# A minibinder for the strands and loops of a peptidase A2 domain

The binder covers a largely hydrophobic patch of strands, an exposed strand edge and the neighbouring loops on a peptidase A2 domain-containing protein from Verrucomicrobiota. All structures and binding effects described here are computed, not measured.

Target sequence: MIFRYDAKQRPMLPVSLCKQESSVNVEALVDSGADVNVLPWSIGIELGLVWNPNKATLRLAGVSAGAAAMPVLVEATIGSLRPVTLAFAWCESDAVPLVLGQTNFFMEFDICFFRSRLELSVVPKAGRT

Starting minibinder, 63 residues: MPPVPRAASVEVPPDADGEEEEDEDGRRRRFIFPVDDDDYEIVIDIERRADGEEVVRLYARRR

The predicted pose of the binder on its target:
């Protein structure tokens, strides 16, 4: 399935995130340089996630180092593709974008970036049914 | 422009309760986090290879 880069020429995907009875439509940065998926604070609040200090033992690392985070599960739907359960580091900050990274987004989908056309392809990995 | 690691990753405190295994290829740590869904848990794997490279994975698995 083919998607366009955004108006700032970044590889963004429209994603529907669901948790229980809540859903939000967001744009996520597809980032092959990220180890993990990152969920900004306010989007987690919109999904009805509850911050638990006993689970908020993670720290973001990399260019967004320092913010506290807790692991959460959220269902993600990309276009007409089948929904997948993604694990996010839900971050106590909105200073970071919603990121889809090597684990576990790239474990579920193969991604091709066509920068010259400002497009990316998203294909579920073969044998994952 | 300074060299940067991965654009986004996570760190787990060094004294966090987890599984650890070490061999000639490196050291691996695994942390299991319970979630609201009784059918799933979140796994964080941190592998530090002998060459100093670190691989971090964060994913869901069914219990």
């Amino acid at each position: 399935m083919i998607f366009r880069y955004d108006a700032k020429q970044r590889p963004m995907l429209p994603v529907s995130l669901c948790k229980q009875e809540s859903s939000v439509n967001v744009e996520a940065l597809v980032d092959s340089g990220a180890d993990v998926n990152v969920l900004p604070w306010s989007i987690g609040i919109e999904l009805g996630l509850v911050w638990n200090p006993n689970k908020a033992t993670l720290r973001l690392a990399g260019v967004s180092a320092g913010a506290a985070a807790m692991p959460v599960l959220v269902e993600a739907t990309i276009g007409s593709l089948r929904p997948v359960t993604l694990a996010f580091a839900w971050c106590e900050s909105d200073a970071v974008p919603l990121v889809l990274g090597q684990t576990n987004f790239f474990m579920e989908f193969d991604i091709c970036f066509f920068r010259s056309r400002l497009e990316l392809s998203v294909v579920p990995k073969a044998g994952r049914t | 422009m300074p060299p940067v690691p991965r654009a986004a990753s996570v760190e787990v405190p060094p004294d966090a309760d987890g599984e650890e295994e070490e061999d000639e290829d490196g050291r691996r740590r695994r942390f299991i986090f319970p979630v609201d869904d009784d059918d799933y848990e979140i796994v964080i794997d941190i592998e530090r290879r002998a060459d100093g490279e670190e691989v971090v994975r964060l994913y869901a698995r069914r219990r």

Residues belong to the binder unless marked as the target's. At the start, the first strand makes backbone hydrogen bonds with target D35, R59 and A61. V10 and L58 meet target V36, while F33, Y40 and I42 cover the area around target P71 and L73.

## The first strand and its flanking loops

E11R+P13D+G18E+V35T leaves predicted binding essentially unchanged. D13 gains a backbone hydrogen bond with target T57, and E18 bonds to the same residue. R11 loses its contact with target A61, while T35 meets target L73 as valine does. The new polar contacts bring no net benefit, so the starting design remains the reference, the best so far and the basis for the next mutations.

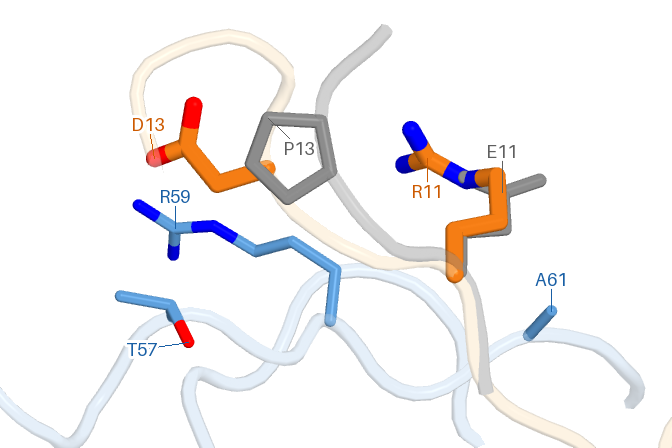
E11R and P13D, with old side chains in gray, new ones in orange, and target T57, R59 and A61 in blue. Throughout, dashed lines are the polar contacts of just the one model drawn; only those that persist from model to model count as bonds in the text.

E11R alone is predicted to be neutral. Arginine preserves both the backbone bond with target R59 and the contact with target A61. Tolerance of a charge reversal suggests that the backbone matters most here. The reference is kept.

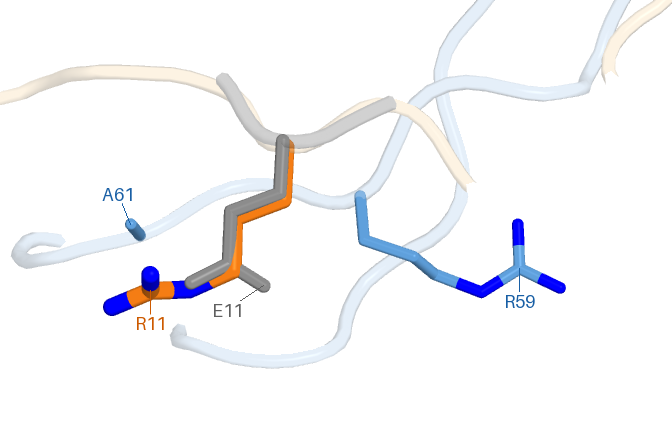
E11R beside target R59 and A61.

V10D+P34L+A60G is predicted to impair binding severely. In the reference, V10 lies against target V36 and L58, A60 meets target L73, and P34 only grazes target K55. The variant cannot be placed reliably, but burying aspartate among hydrophobic side chains is a plausible cost.

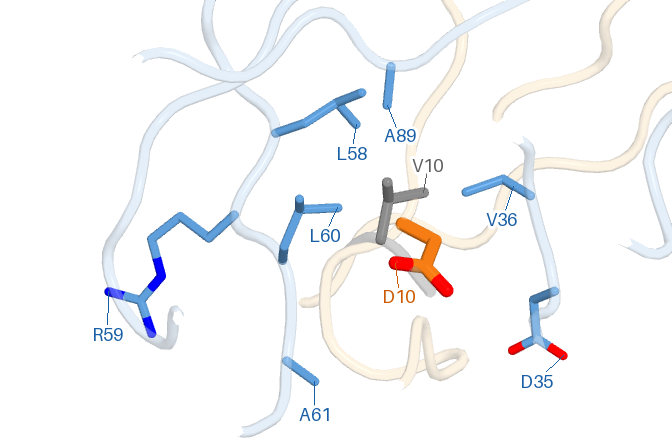
V10D among target V36, L58, L60 and A89.

G18V is predicted to improve binding and becomes the reference. Neither glycine nor valine contacts the target consistently, so local contacts do not explain the gain. The binder shifts: P2 reaches target A95 and V96, V4 reaches target V99, and A8 and S9 lose their hydrogen bonds with target D35.

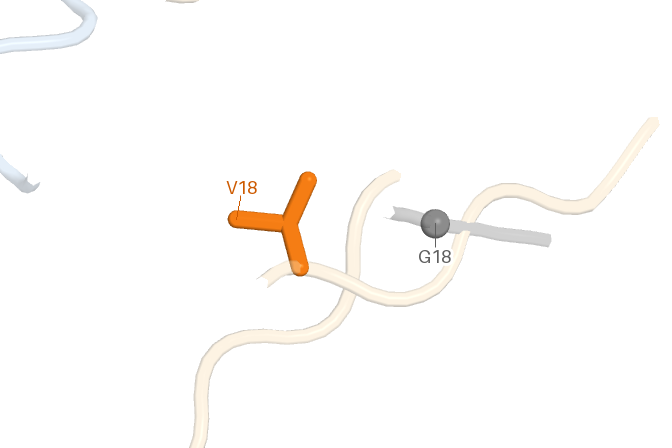
G18V, with the earlier binder overlaid on the variant's pose and no target residue near enough to draw.

With P2V+A7W+V56N, predicted binding is greatly reduced. The mutations replace a proline resting on target A95 and V96, an alanine whose backbone bonds with target A61, and a valine making only marginal contact. Tryptophan may crowd the target loop, though without a dependable pose the cause stays open.

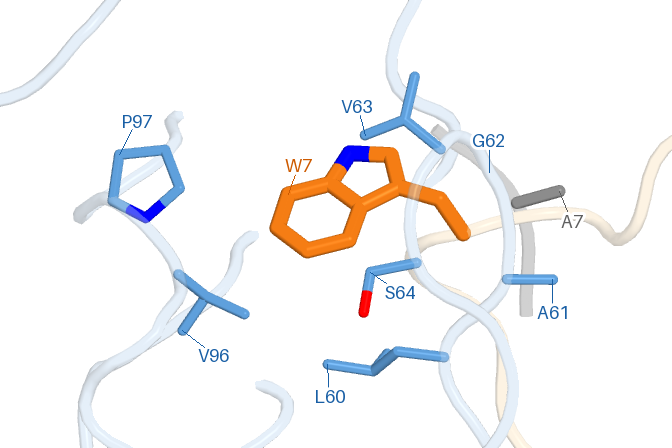
A7W overlaid on the earlier design's pose, near target A61, G62, V63 and S64.

## The fifth strand and the hydrophobic patch

R6H+E11M+L58V+A60E is predicted to be strongly deleterious. In the reference, R6 and E11 form salt bridges with target D31 and R59, respectively, and L58 reaches target V36, A87, F88 and A89. No reliable pose emerges. Lost charge pairs, a shorter side chain at 58 and a new charge near target L73 could all contribute.

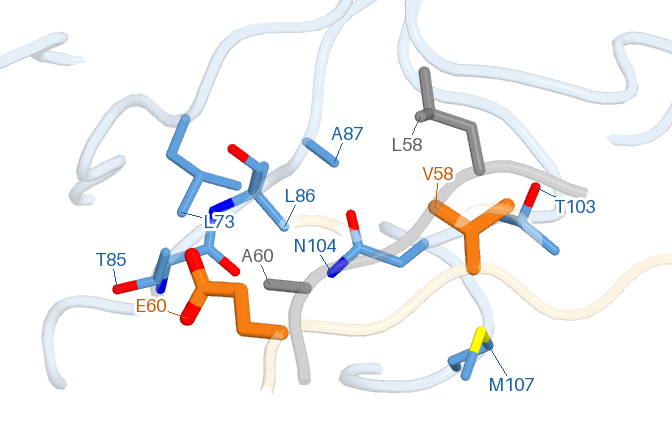
L58V and A60E overlaid on the earlier design's pose, near target L73, A87, T103 and N104.

M1Y+S9D+E11M+A60R is predicted to weaken binding. R60 gains a salt bridge with target E108 and a hydrogen bond to the backbone of target T85. However, M11 cannot keep the salt bridge with target R59, Y1 gives up most of methionine's contact, and Y40 leaves target L73. These losses may outweigh the added polar bonds.

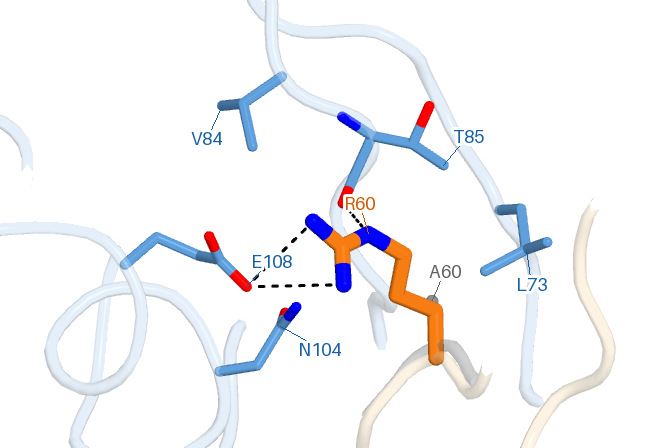
A60R beside target L73, T85 and E108.

Predicted binding is improved by P5R+R57V+L58M+A60P, and all four mutations carry forward. M58 retains leucine's hydrophobic partners, V57 still meets target T103, and P60 rests on target L73 and N104, which alanine only brushes. R5 loses proline's hydrophobic contacts, and the binder shifts, restoring the bonds from A8 and S9 to target D35. Closer packing at 60 and the restored bonds may both help, but no mutation is isolated.

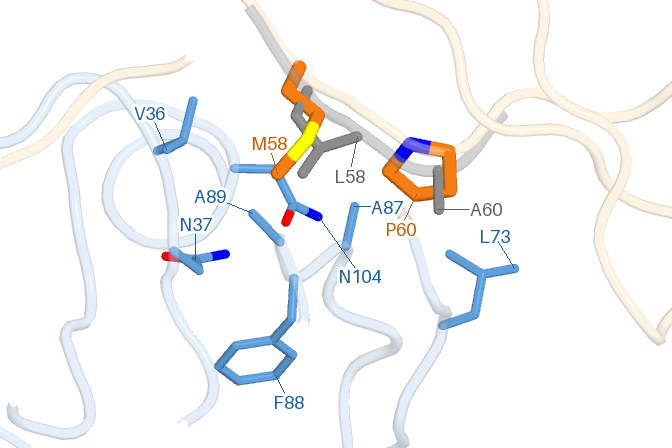
L58M and A60P with target V36, L73, A87, F88, A89 and N104.

R6L+S9A+M58V sharply reduces predicted binding. Target D35 loses its salt bridge with R6 and its hydrogen bond from S9. V58 still touches target V36 but falls short of target A87, F88 and A89. New contacts from L6 to target V63 and P97 apparently cannot compensate.

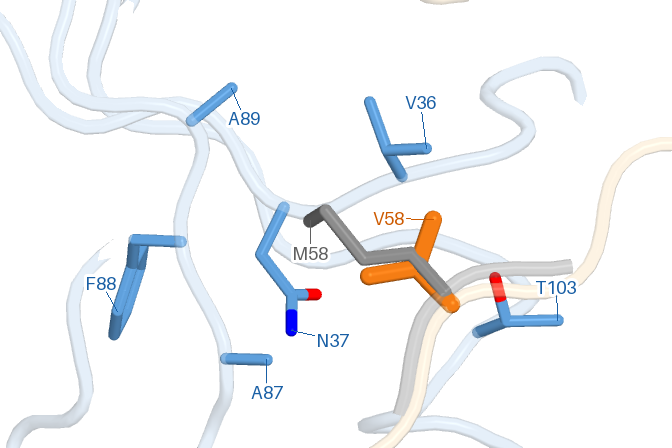
M58V facing target V36, A87, F88 and A89.

V10Y+D36Q+M58F is predicted to weaken binding greatly. F58 extends its reach to target L58 and P71, but Y10 leaves target V36 and Q36 loses the salt bridge with target K55. The binder moves, separating S9 from target D35. The two aromatic rings may be too bulky to share this patch.

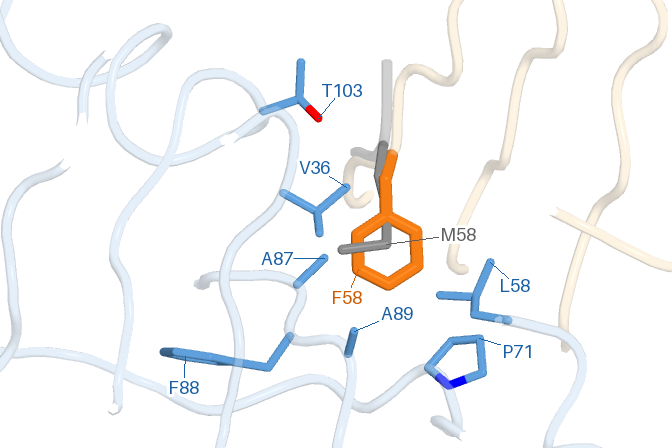
M58F among target V36, L58, P71 and F88.

## The target's acidic loop and strand edge

A7T+P13L+I44V is predicted to strengthen binding and becomes the reference. Where alanine bonds only through its backbone, T7 adds side-chain hydrogen bonds to target D31 and the backbone of target G33 and A34. L13, which has the amide hydrogen that proline lacks, forms a backbone bond with target T57. These gains plausibly outweigh the lost contact between position 44 and target L58.

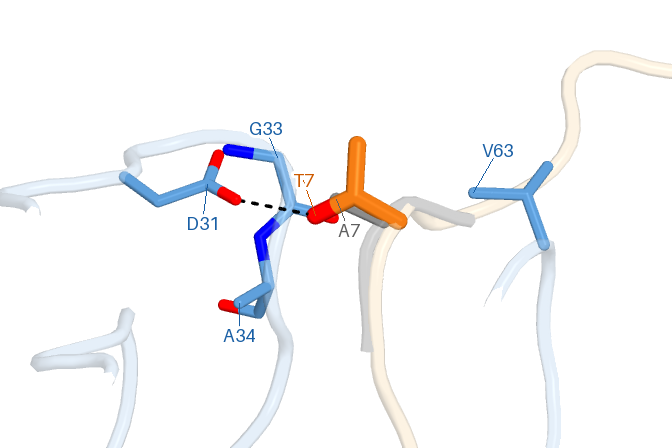
A7T beside target D31, G33, A34 and V63.

For V10M+E11W+Y59E, predicted binding is much reduced. M10 adds contact with target L58, and E59 still meets target M107. W11 lies against target R59 but cannot form glutamate's salt bridge, and R6 loses its backbone bond with target V63. Since E11R is neutral in the starting design, lost charge alone is a doubtful explanation, and the contacts do not clearly account for so large a drop.

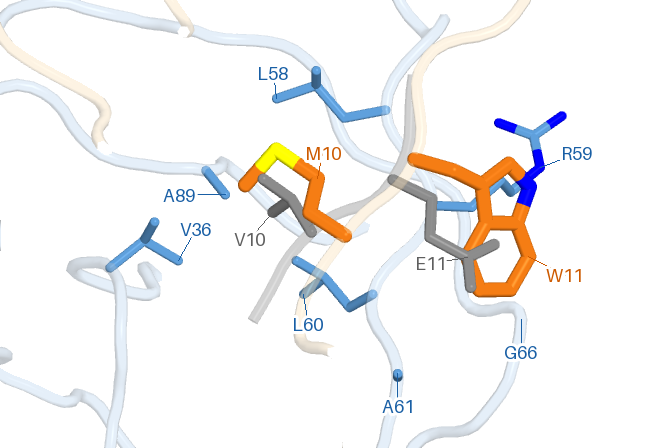
E11W and V10M with target V36, L58, R59 and A61.

The single mutation S9N is predicted to be deleterious. Asparagine keeps the hydrogen bonds with target D35 and A61 but no longer packs against the latter, and T7 loses packing with target D31 and V63. The site seems to suit serine's small size as well as its polarity.

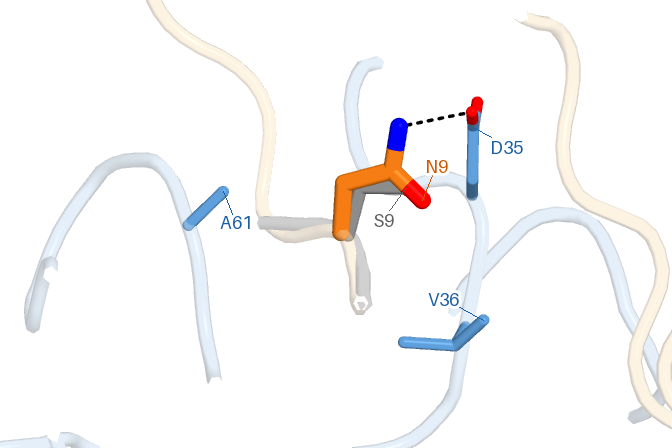
S9N beside target D35, V36 and A61.

## The rim around target K55 and P71

L13W+F33W+Y59W is predicted to impair binding. W33 keeps phenylalanine's contacts and adds hydrogen bonds to target T57 and the backbone of target K55, while W59 stays on target M107. However, W13 stops packing against target T57, and T7 loses packing with target G33 and V63. The larger rings may disturb the fit elsewhere.

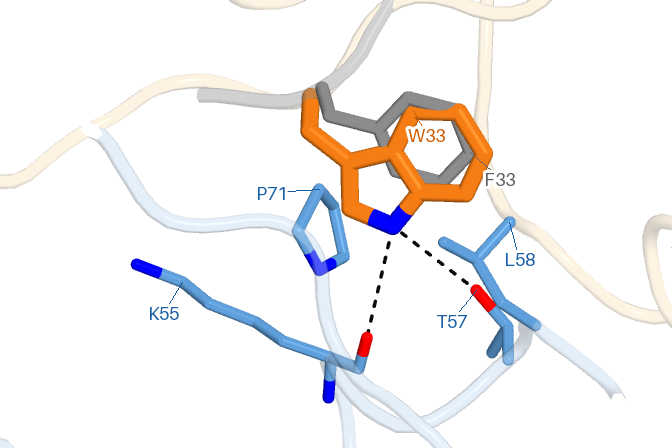
F33W among target K55, T57, L58 and P71.

E20V+P34D+D38P is predicted to be beneficial, and this design becomes the reference. Unlike proline, D34 forms a hydrogen bond to target K55, using its backbone. Positions 20 and 38 have no persistent target contact before or after. A better loop shape is one possible reason, though the three effects cannot be separated.

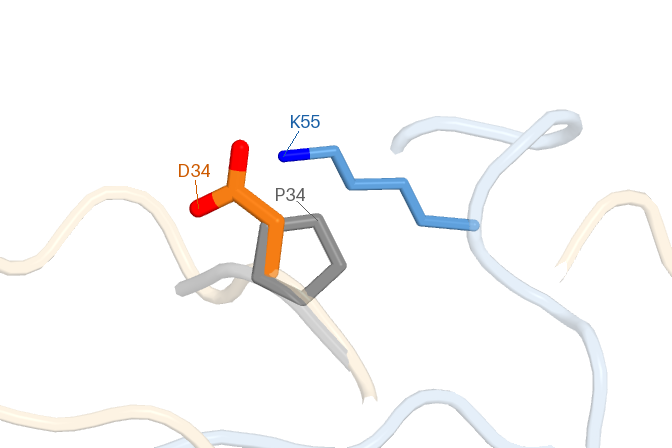
P34D beside target K55.

Predicted binding is heavily reduced with V10Q+E11K+I42W+M58L. In the reference, V10 meets target V36, and I42 fits against target P71, V72, L73 and A87. The variant has no trustworthy pose. Earlier designs tolerate leucine at 58 and a positive charge at 11, so polar Q10 and bulky W42 are the likelier causes.

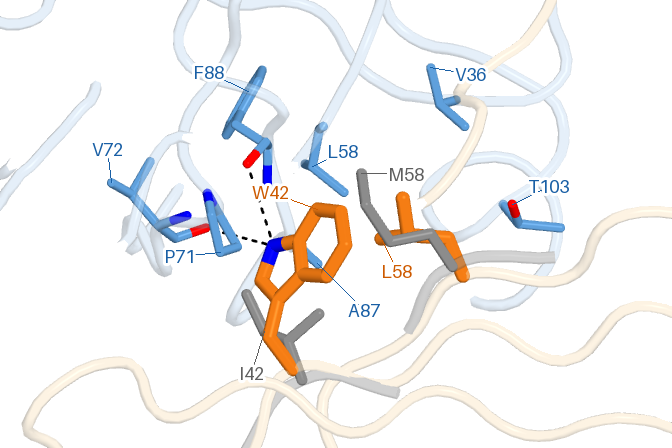
I42W and M58L with target V36, P71, V72, A87 and F88.

R6V+A8L+F33I+D36M is predicted to weaken binding. L8 gains contacts with target A34, V38 and V99, but the salt bridges with target D35 and K55 disappear, I33 misses target L58, and T7 loses its bond to target D31. Extra hydrophobic contact seems a poor substitute for these interactions.

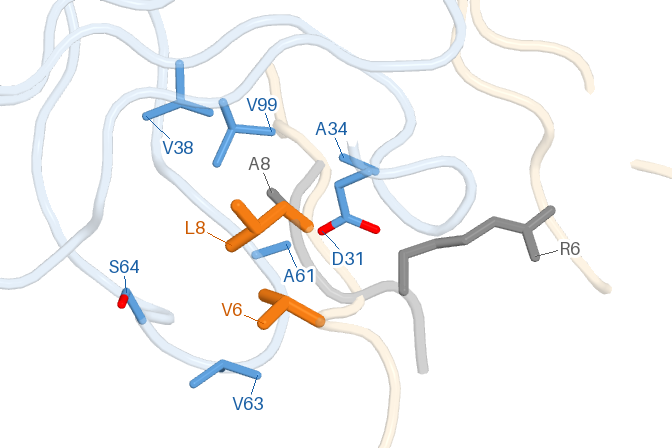
A8L and R6V near target D31, A34, V38, V63 and V99.

A8D+D34Q+I42F reduces predicted binding. F42 additionally reaches target L58 and F88, and D8 bonds to the backbone of target V63. Yet Q34 loses the bond to target K55, and the backbone bonds from R6 to target V63 and from T7 to target G33 break. An aspartate beside the target's acidic loop may unsettle that region.

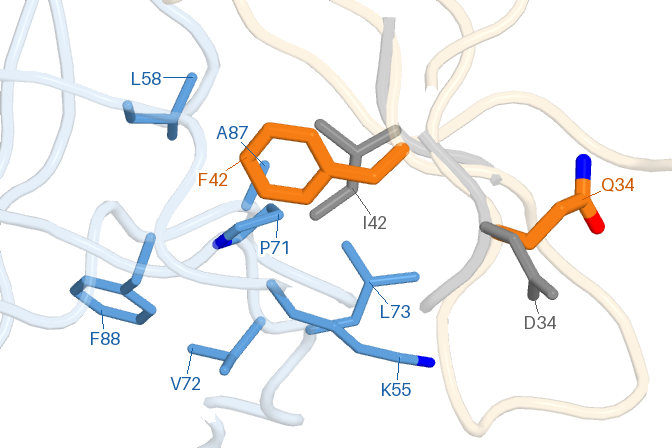
I42F and D34Q with target K55, L58, P71, L73 and F88.

## The whole interface

The best design carries P5R+A7T+P13L+G18V+E20V+P34D+D38P+I44V+R57V+L58M+A60P, and its predicted binding is greatly improved over the start, with a confidently modelled interface.

Final sequence: MPPVRRTASVEVLPDADVEVEEDEDGRRRRFIFDVDDPDYEIVVDIERRADGEEVVVMYPRRR

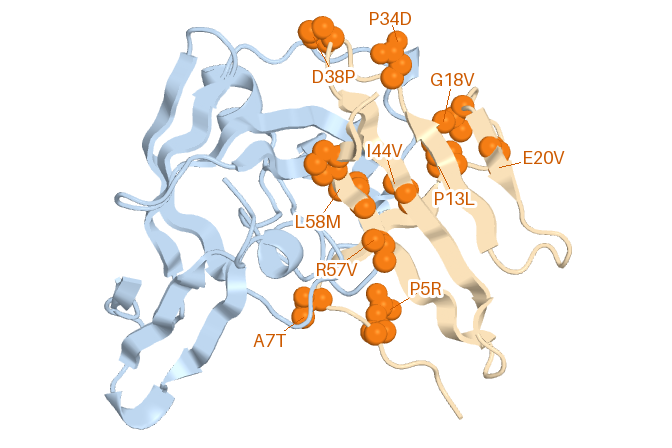
The final complex, with the target in pale blue, the binder in pale orange and side chains that differ from the start as orange spheres.

The predictions favor an extended segment at positions 6–13 whose backbone pairs with target G33, D35, T57, R59, A61 and V63. Small hydroxyl side chains at 7 and 9 suit target D31 and D35, while R6 and D36 supply opposite charges for target D35 and K55.

On the hydrophobic patch, they favor compact valine at 10, phenylalanine at 33, isoleucine at 42 and a long, flexible side chain such as methionine at 58. Y40, Y59 and P60 cover the margins.

Designs fare worse in the predictions when they make position 10 polar or larger, shorten 58, put aromatic rings at 42 or 58, replace S9, or remove the salt bridges at 6 and 36. Most of these preferences are inferred from combined mutations. Added contacts repeatedly fail to help when those made by positions 6–9 loosen.